Editing a nanobody against a plant lectin domain

A glycine, bare of any side chain, sits between a leucine and an arginine in a loop of our target, the SUEL-type lectin domain of Arabidopsis thaliana beta-galactosidase 14. All structures and outcomes here are computed, and none has been tested experimentally.

Target: KDMRLKAVMRCPPEKQMVEVQFASFGDPTGTCGNFTMGKCSASKSKEVVEKECLGRNYCSIVVARETFGDKGCPEIVKTLAVQVKCE

Starting nanobody: EVQLVESGGGLVQPGGSLTLSCAASGSTSSIFFTAWYRQAPGKKRELVAGILSSGKPIYMDSVKGRFTISRDNAKNSVYLQMNSLRAEDTAVYYCAARLRSNSNADYWGQGTLVTVSS

A model of the two together, with the target as the first chain:
Amino acid sequence: KDMRLKAVMRCPPEKQMVEVQFASFGDPTGTCGNFTMGKCSASKSKEVVEKECLGRNYCSIVVARETFGDKGCPEIVKTLAVQVKCE
Amino acid sequence: EVQLVESGGGLVQPGGSLTLSCAASGSTSSIFFTAWYRQAPGKKRELVAGILSSGKPIYMDSVKGRFTISRDNAKNSVYLQMNSLRAEDTAVYYCAARLRSNSNADYWGQGTLVTVSS
């Protein structure tokens, strides 16, 4: 399952995303509720997710360096971890 | 349909203050999130601050403690109070709104120029 081409976030019906609690495009570890940012996190990770997702019930982010304007750590395959709050 | 009109831009000295206004008209009760973005010459448009219909604000780190976003529901207006302005705050500031439910449509104003220069 290749969720890294697009990250899709969805709230329950009638709720919208009101907060980006965690966002890292780079080398995050952990699982929902327990994410840890690694050394290679793109500096605009949270900003990109906020711009696309706040106020929406559903959003989709292409998981690519171009999306985040990221040139760091060219040796690794970067992934995206995101945690949002719905209300 | 929602229309947004920004005002309050101008020339200000470093360290100064300026208040931007975003007046909304049309189906304004559907607005869930209103935000200010800015775009400096040669740069990508970036989020500055936003306010949810609940009144909860968010701020980008670069403006926290200097900018305050607020809303006046009676006037259907959102305000950005900008204090301790710096040269790097120079940009065209845009107001944008997102409507409630599953719509992904963004509504944008035409922008208002803020120049911070000594």

Numbering runs sequentially along each chain, not by an antibody scheme. Each round edits the best binder so far, called the reference.

Round 1 changes R to Y at position 98 and S to E at position 103, both in CDR3. The starting binder cannot be placed reliably, so its contacts are unknown. When you put these edits in, predicted affinity falls. The placement stays uncertain, offering no explanation.

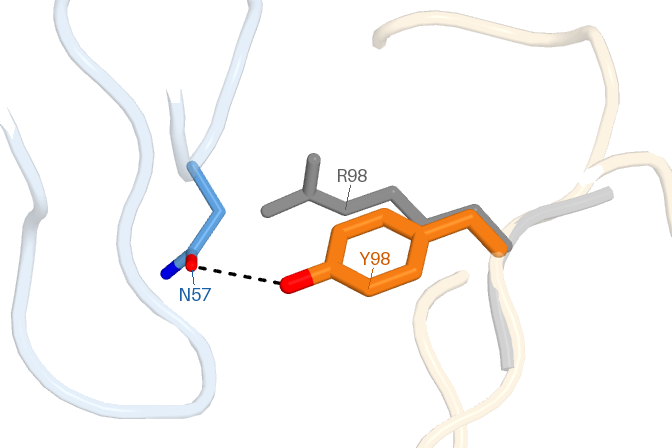
R to Y at position 98 near target N57, with the old side chain gray, the new one orange and the target blue. The close-ups each come from a single predicted structure, whose polar contacts are dashed; a bond that most other predictions lack is treated as absent in the text.

Round 2, again without known contacts, changes I to V at position 58 in CDR2 and R to G at position 98. Modelled with the target, this variant seems a weaker binder. It too finds no dependable pose.

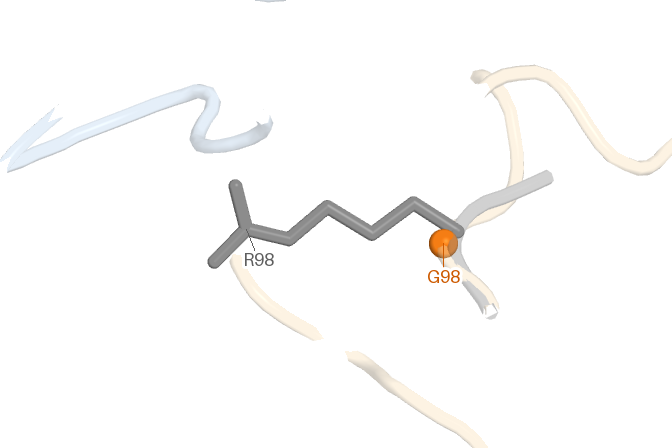
R to G at position 98, with no target residue close enough to draw.

Round 3 changes L to F at position 52 in CDR2, whose partners are likewise unknown. Against the reference, this is predicted to make a far better binder. A definite pose emerges, with F52 against target V18 and L54. The larger ring probably bridges these hydrophobic side chains. This becomes the reference.

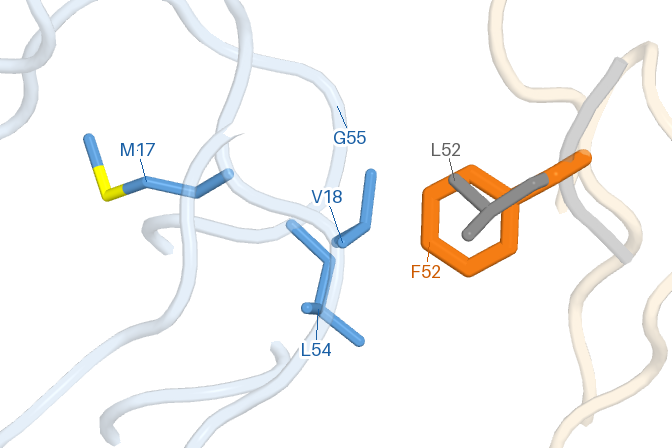
L to F at position 52, with target M17, V18, L54 and G55.

Round 4 changes R to Q at position 98. The arginine hydrogen bonds to the target backbone at K51 and L54 and rests against G55 and R56. With this edit, modelled binding appears diminished. Glutamine keeps only the G55 contact, suggesting that arginine's bonds outweigh any repulsion from target R56.

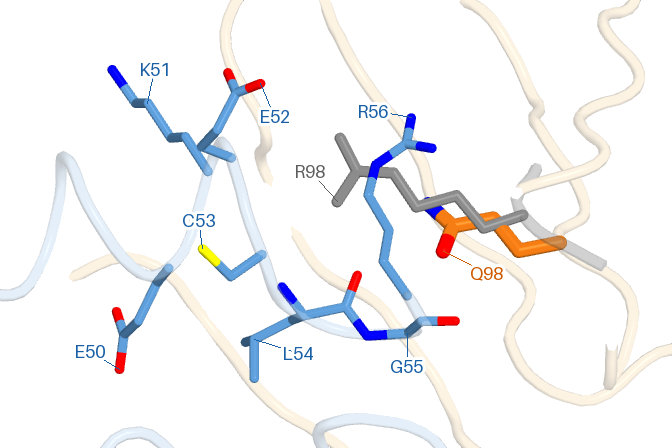
R to Q at position 98, beside target E50 through R56.

Round 5 changes F to Y at position 32 in CDR1 and I to A at position 58. F32 lies on target Q16, V18 and G55, and I58 on target L54. The prediction for this pair: probable impairment. The pose shifts, Y32 bonds to the G55 backbone but leaves V18, and A58 only grazes L54. Either loss of hydrophobic contact could be responsible.

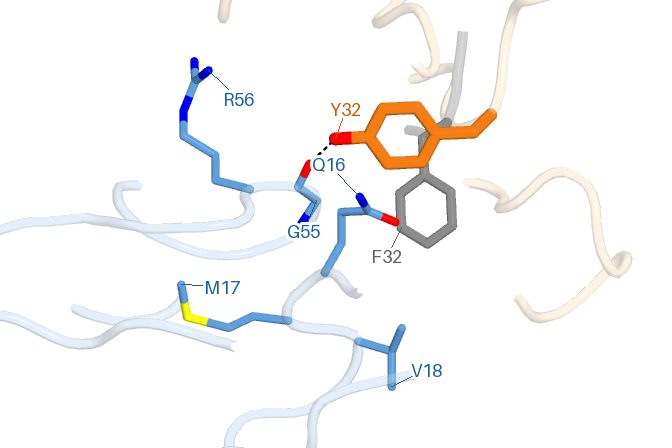
F to Y at position 32, with target Q16, V18 and G55.

Round 6 changes F to L at position 52, which covers target V18 and L54, and A to L at position 105, a CDR3 site with no consistent partner. Put both into the binder, and computed affinity drops. L52 reaches only V18, while L105 brushes target R56. This fits the proposed bridging role of the ring.

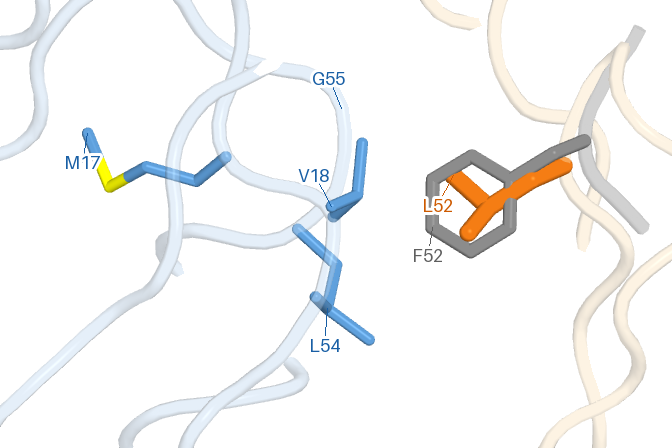
F to L at position 52, with target V18 and L54.

Round 7 changes F to N at position 32, removing the ring that meets target Q16, V18 and G55. The modelled variant is seemingly a weaker binder. Asparagine bonds to the G55 backbone, which apparently cannot repay the lost packing.

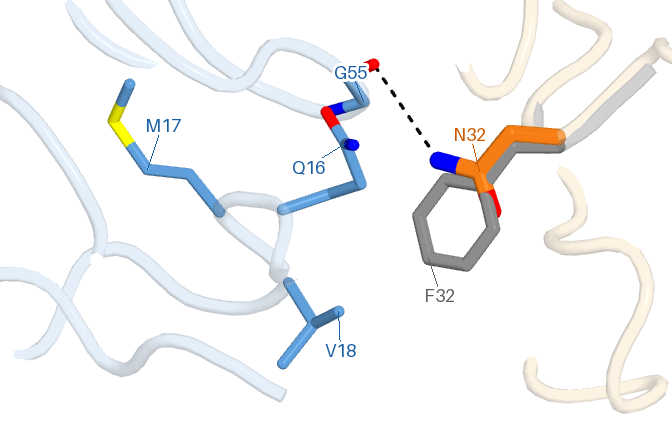
F to N at position 32, with target Q16, V18 and G55.

Round 8 changes F to Y at position 33 in CDR1 and N to Y at position 104 in CDR3. F33 covers target L54 and G55, while N104 packs and hydrogen bonds with target R56 and Y58. With both tyrosines present, predicted binding is enhanced. Y33 keeps the same partners, and Y104 retains the Y58 packing and its backbone bond to R56. These contacts do not explain the gain or assign it to either edit. Both carry forward.

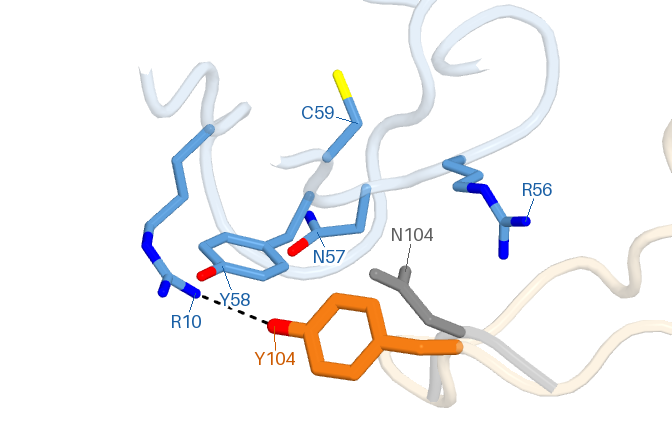
N to Y at position 104, with target R56, N57, Y58 and C59.

Round 9 changes L to Q at position 99 and R to Y at position 100, CDR3 residues that skim target G55 and Q16 respectively. The pair is predicted to leave a poorer binder than the reference. Q99 remains marginal and the Y100 backbone gains a bond to Q16, so the contacts leave the decline unexplained.

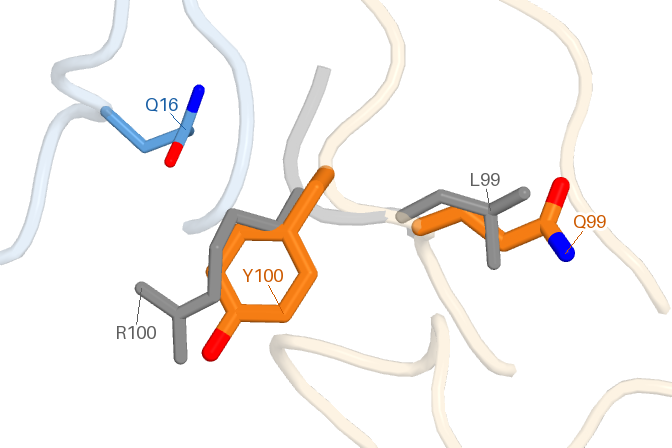
L to Q at position 99 and R to Y at position 100, with target Q16.

Round 10 changes I to L at position 58, which rests on target L54, and N to E at position 102, a CDR3 site lacking a stable contact. The computed verdict: probable slight improvement. L58 stays on L54, E102 meets target N57, and binder Y104 now reaches target C59 and the S60 backbone. CDR3 may sit more snugly, though neither edit can be credited alone. Both join the reference.

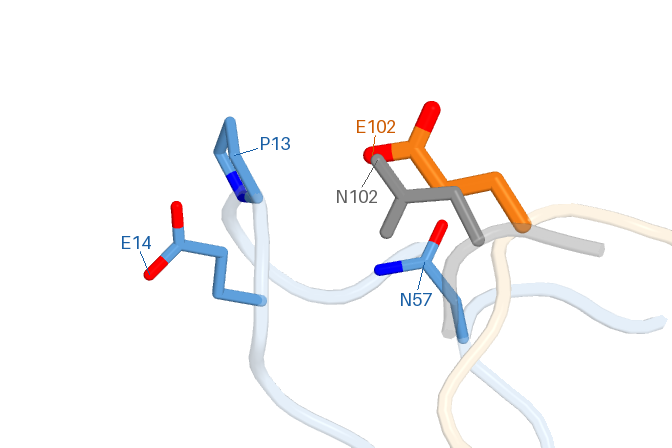
N to E at position 102, with target P13, E14 and N57.

Round 11 changes F to I at position 32 and Y to N at position 104. F32 touches target Q16, V18 and G55, while Y104 spans target E52, R56, Y58, C59 and S60. When you make both edits, predicted affinity falls sharply. I32 loses V18, and N104 loses E52, C59 and S60. The smaller side chains probably cannot cover what the rings do.

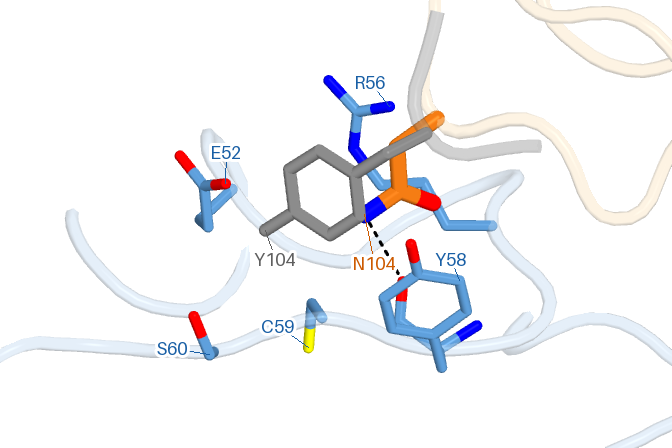
Y to N at position 104, with target E52, R56, Y58, C59 and S60.

Round 12 changes L to V at position 58, beside target L54, and D to W at position 106, where CDR3 forms a salt bridge with target R56. In the model, this variant seems a far weaker binder. It no longer docks reliably. Trading a charge pair for a bulky ring is a plausible cause, but the shorter valine may contribute.

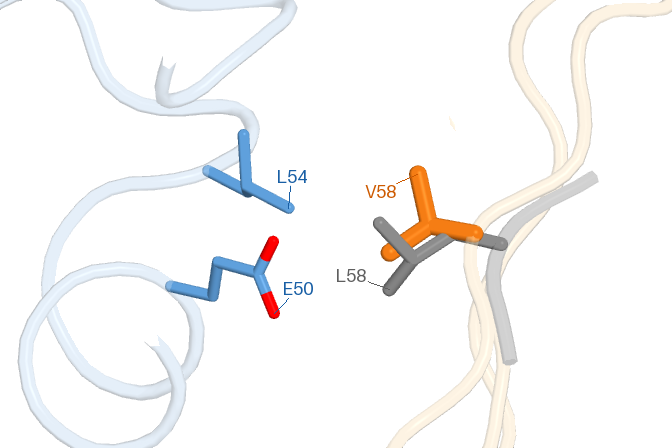
L to V at position 58, with target E50 and L54.

Round 13 changes F to G at position 32, over target Q16, V18 and G55, and E to N at position 102, against target N57. Compared with the reference, the expected result is a much poorer binder. Only glancing contacts with Q16 and N57 remain at these positions, and binder F52 loses target L54. Stripping away the ring likely loosens the hydrophobic cluster, although the two effects are not separated.

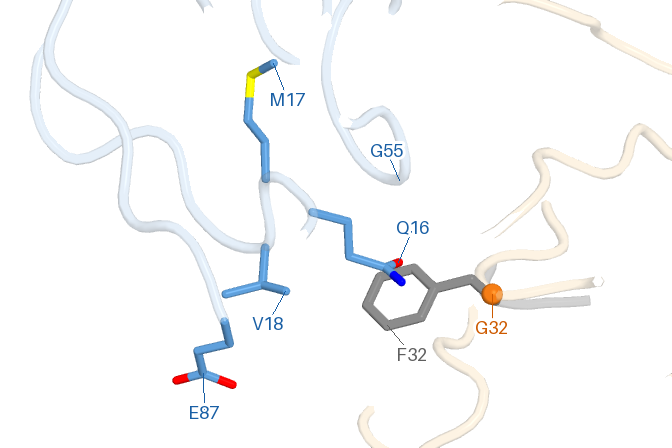
F to G at position 32, with target Q16, V18, G55 and E87.

Round 14 changes Y to F at position 33, on target L54 and G55, and Y to N at position 104, whose partners include target E52, Y58 and S60. With these edits, computed binding appears greatly diminished. No trustworthy pose remains, suggesting that at least one tyrosine helps seat the binder.

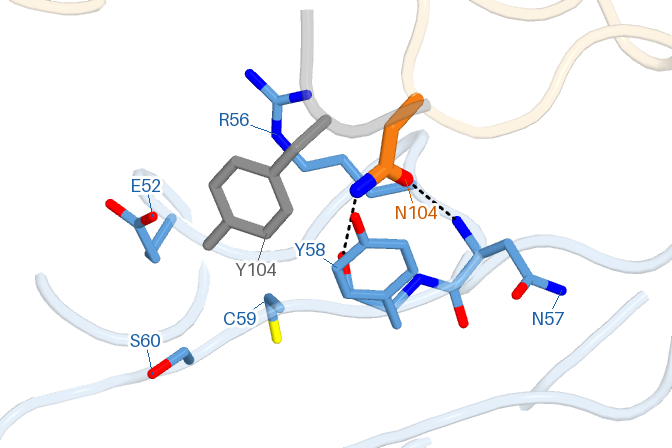
Y to N at position 104, with target E52 and R56 through S60.

Round 15 changes only Y to N at position 104, whose ring lies among target E52, R56, Y58 and C59. The prediction for this edit: probable impairment. Asparagine still engages R56 and Y58 but misses E52, C59 and S60, so tyrosine's longer reach seems useful.

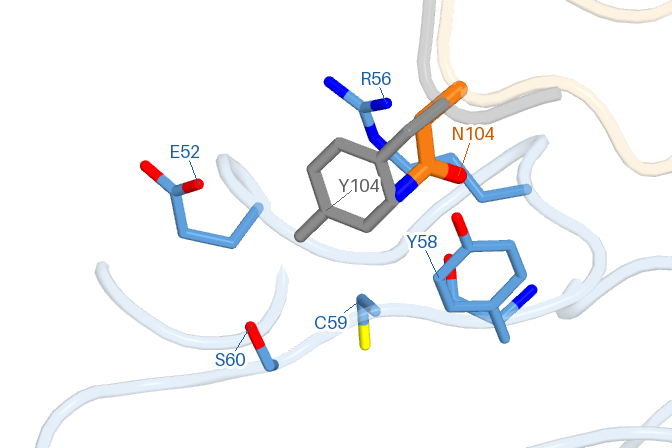
Y to N at position 104, with target E52, R56, Y58, C59 and S60.

Round 16 changes A to D at position 105, which lightly touches target R56. When you introduce it, predicted affinity roughly holds, and the reference stays. Aspartate also merely grazes R56, forming no salt bridge. A nearby opposite charge is apparently not enough.

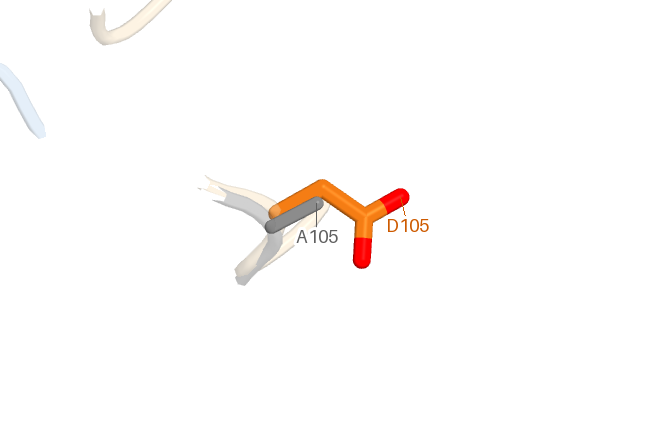
A to D at position 105, with no target residue close enough to draw.

Round 17 changes only Y to F at position 33, which lies against target L54 and G55. The modelled variant is seemingly a far weaker binder. Phenylalanine keeps both partners, so direct contacts do not explain the loss. Elsewhere, binder R98 loses its bond to the target K51 backbone, and binder Y104 its bond to target E52. The hydroxyl may steady the interface indirectly.

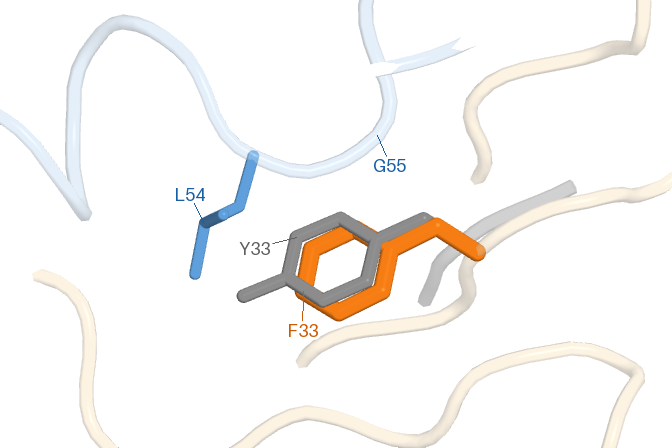
Y to F at position 33, with target L54 and G55.

The best design is the reference from round 10, carrying Y33, F52, L58, E102 and Y104. It is predicted to bind far better than the start, with a confidently modelled interface.

Final nanobody: EVQLVESGGGLVQPGGSLTLSCAASGSTSSIFYTAWYRQAPGKKRELVAGIFSSGKPLYMDSVKGRFTISRDNAKNSVYLQMNSLRAEDTAVYYCAARLRSESYADYWGQGTLVTVSS

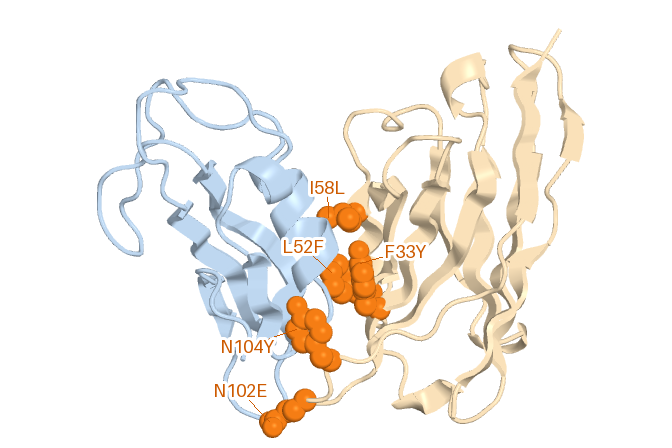
The final complex, with the target pale blue, the binder pale orange and side chains that differ from the start as orange spheres.

The predictions favor aromatic cover for target V18, L54 and G55, supplied by binder F32, F52 and Y33, hydroxyl included. They favor arginine at binder position 98 to reach the target backbone, and tyrosine at 104 to combine packing with hydrogen bonds. Support is less direct for the binder's hydrophobic L58, its E102 and its salt-bridging D106, all edited only in pairs. Binder framework residues R45, L47 and M60 meet the target helix but remain untested. The predictions argue against shrinking the rings, making position 32 polar or shortening R98, and against assuming that an added hydrogen bond will make up for lost packing.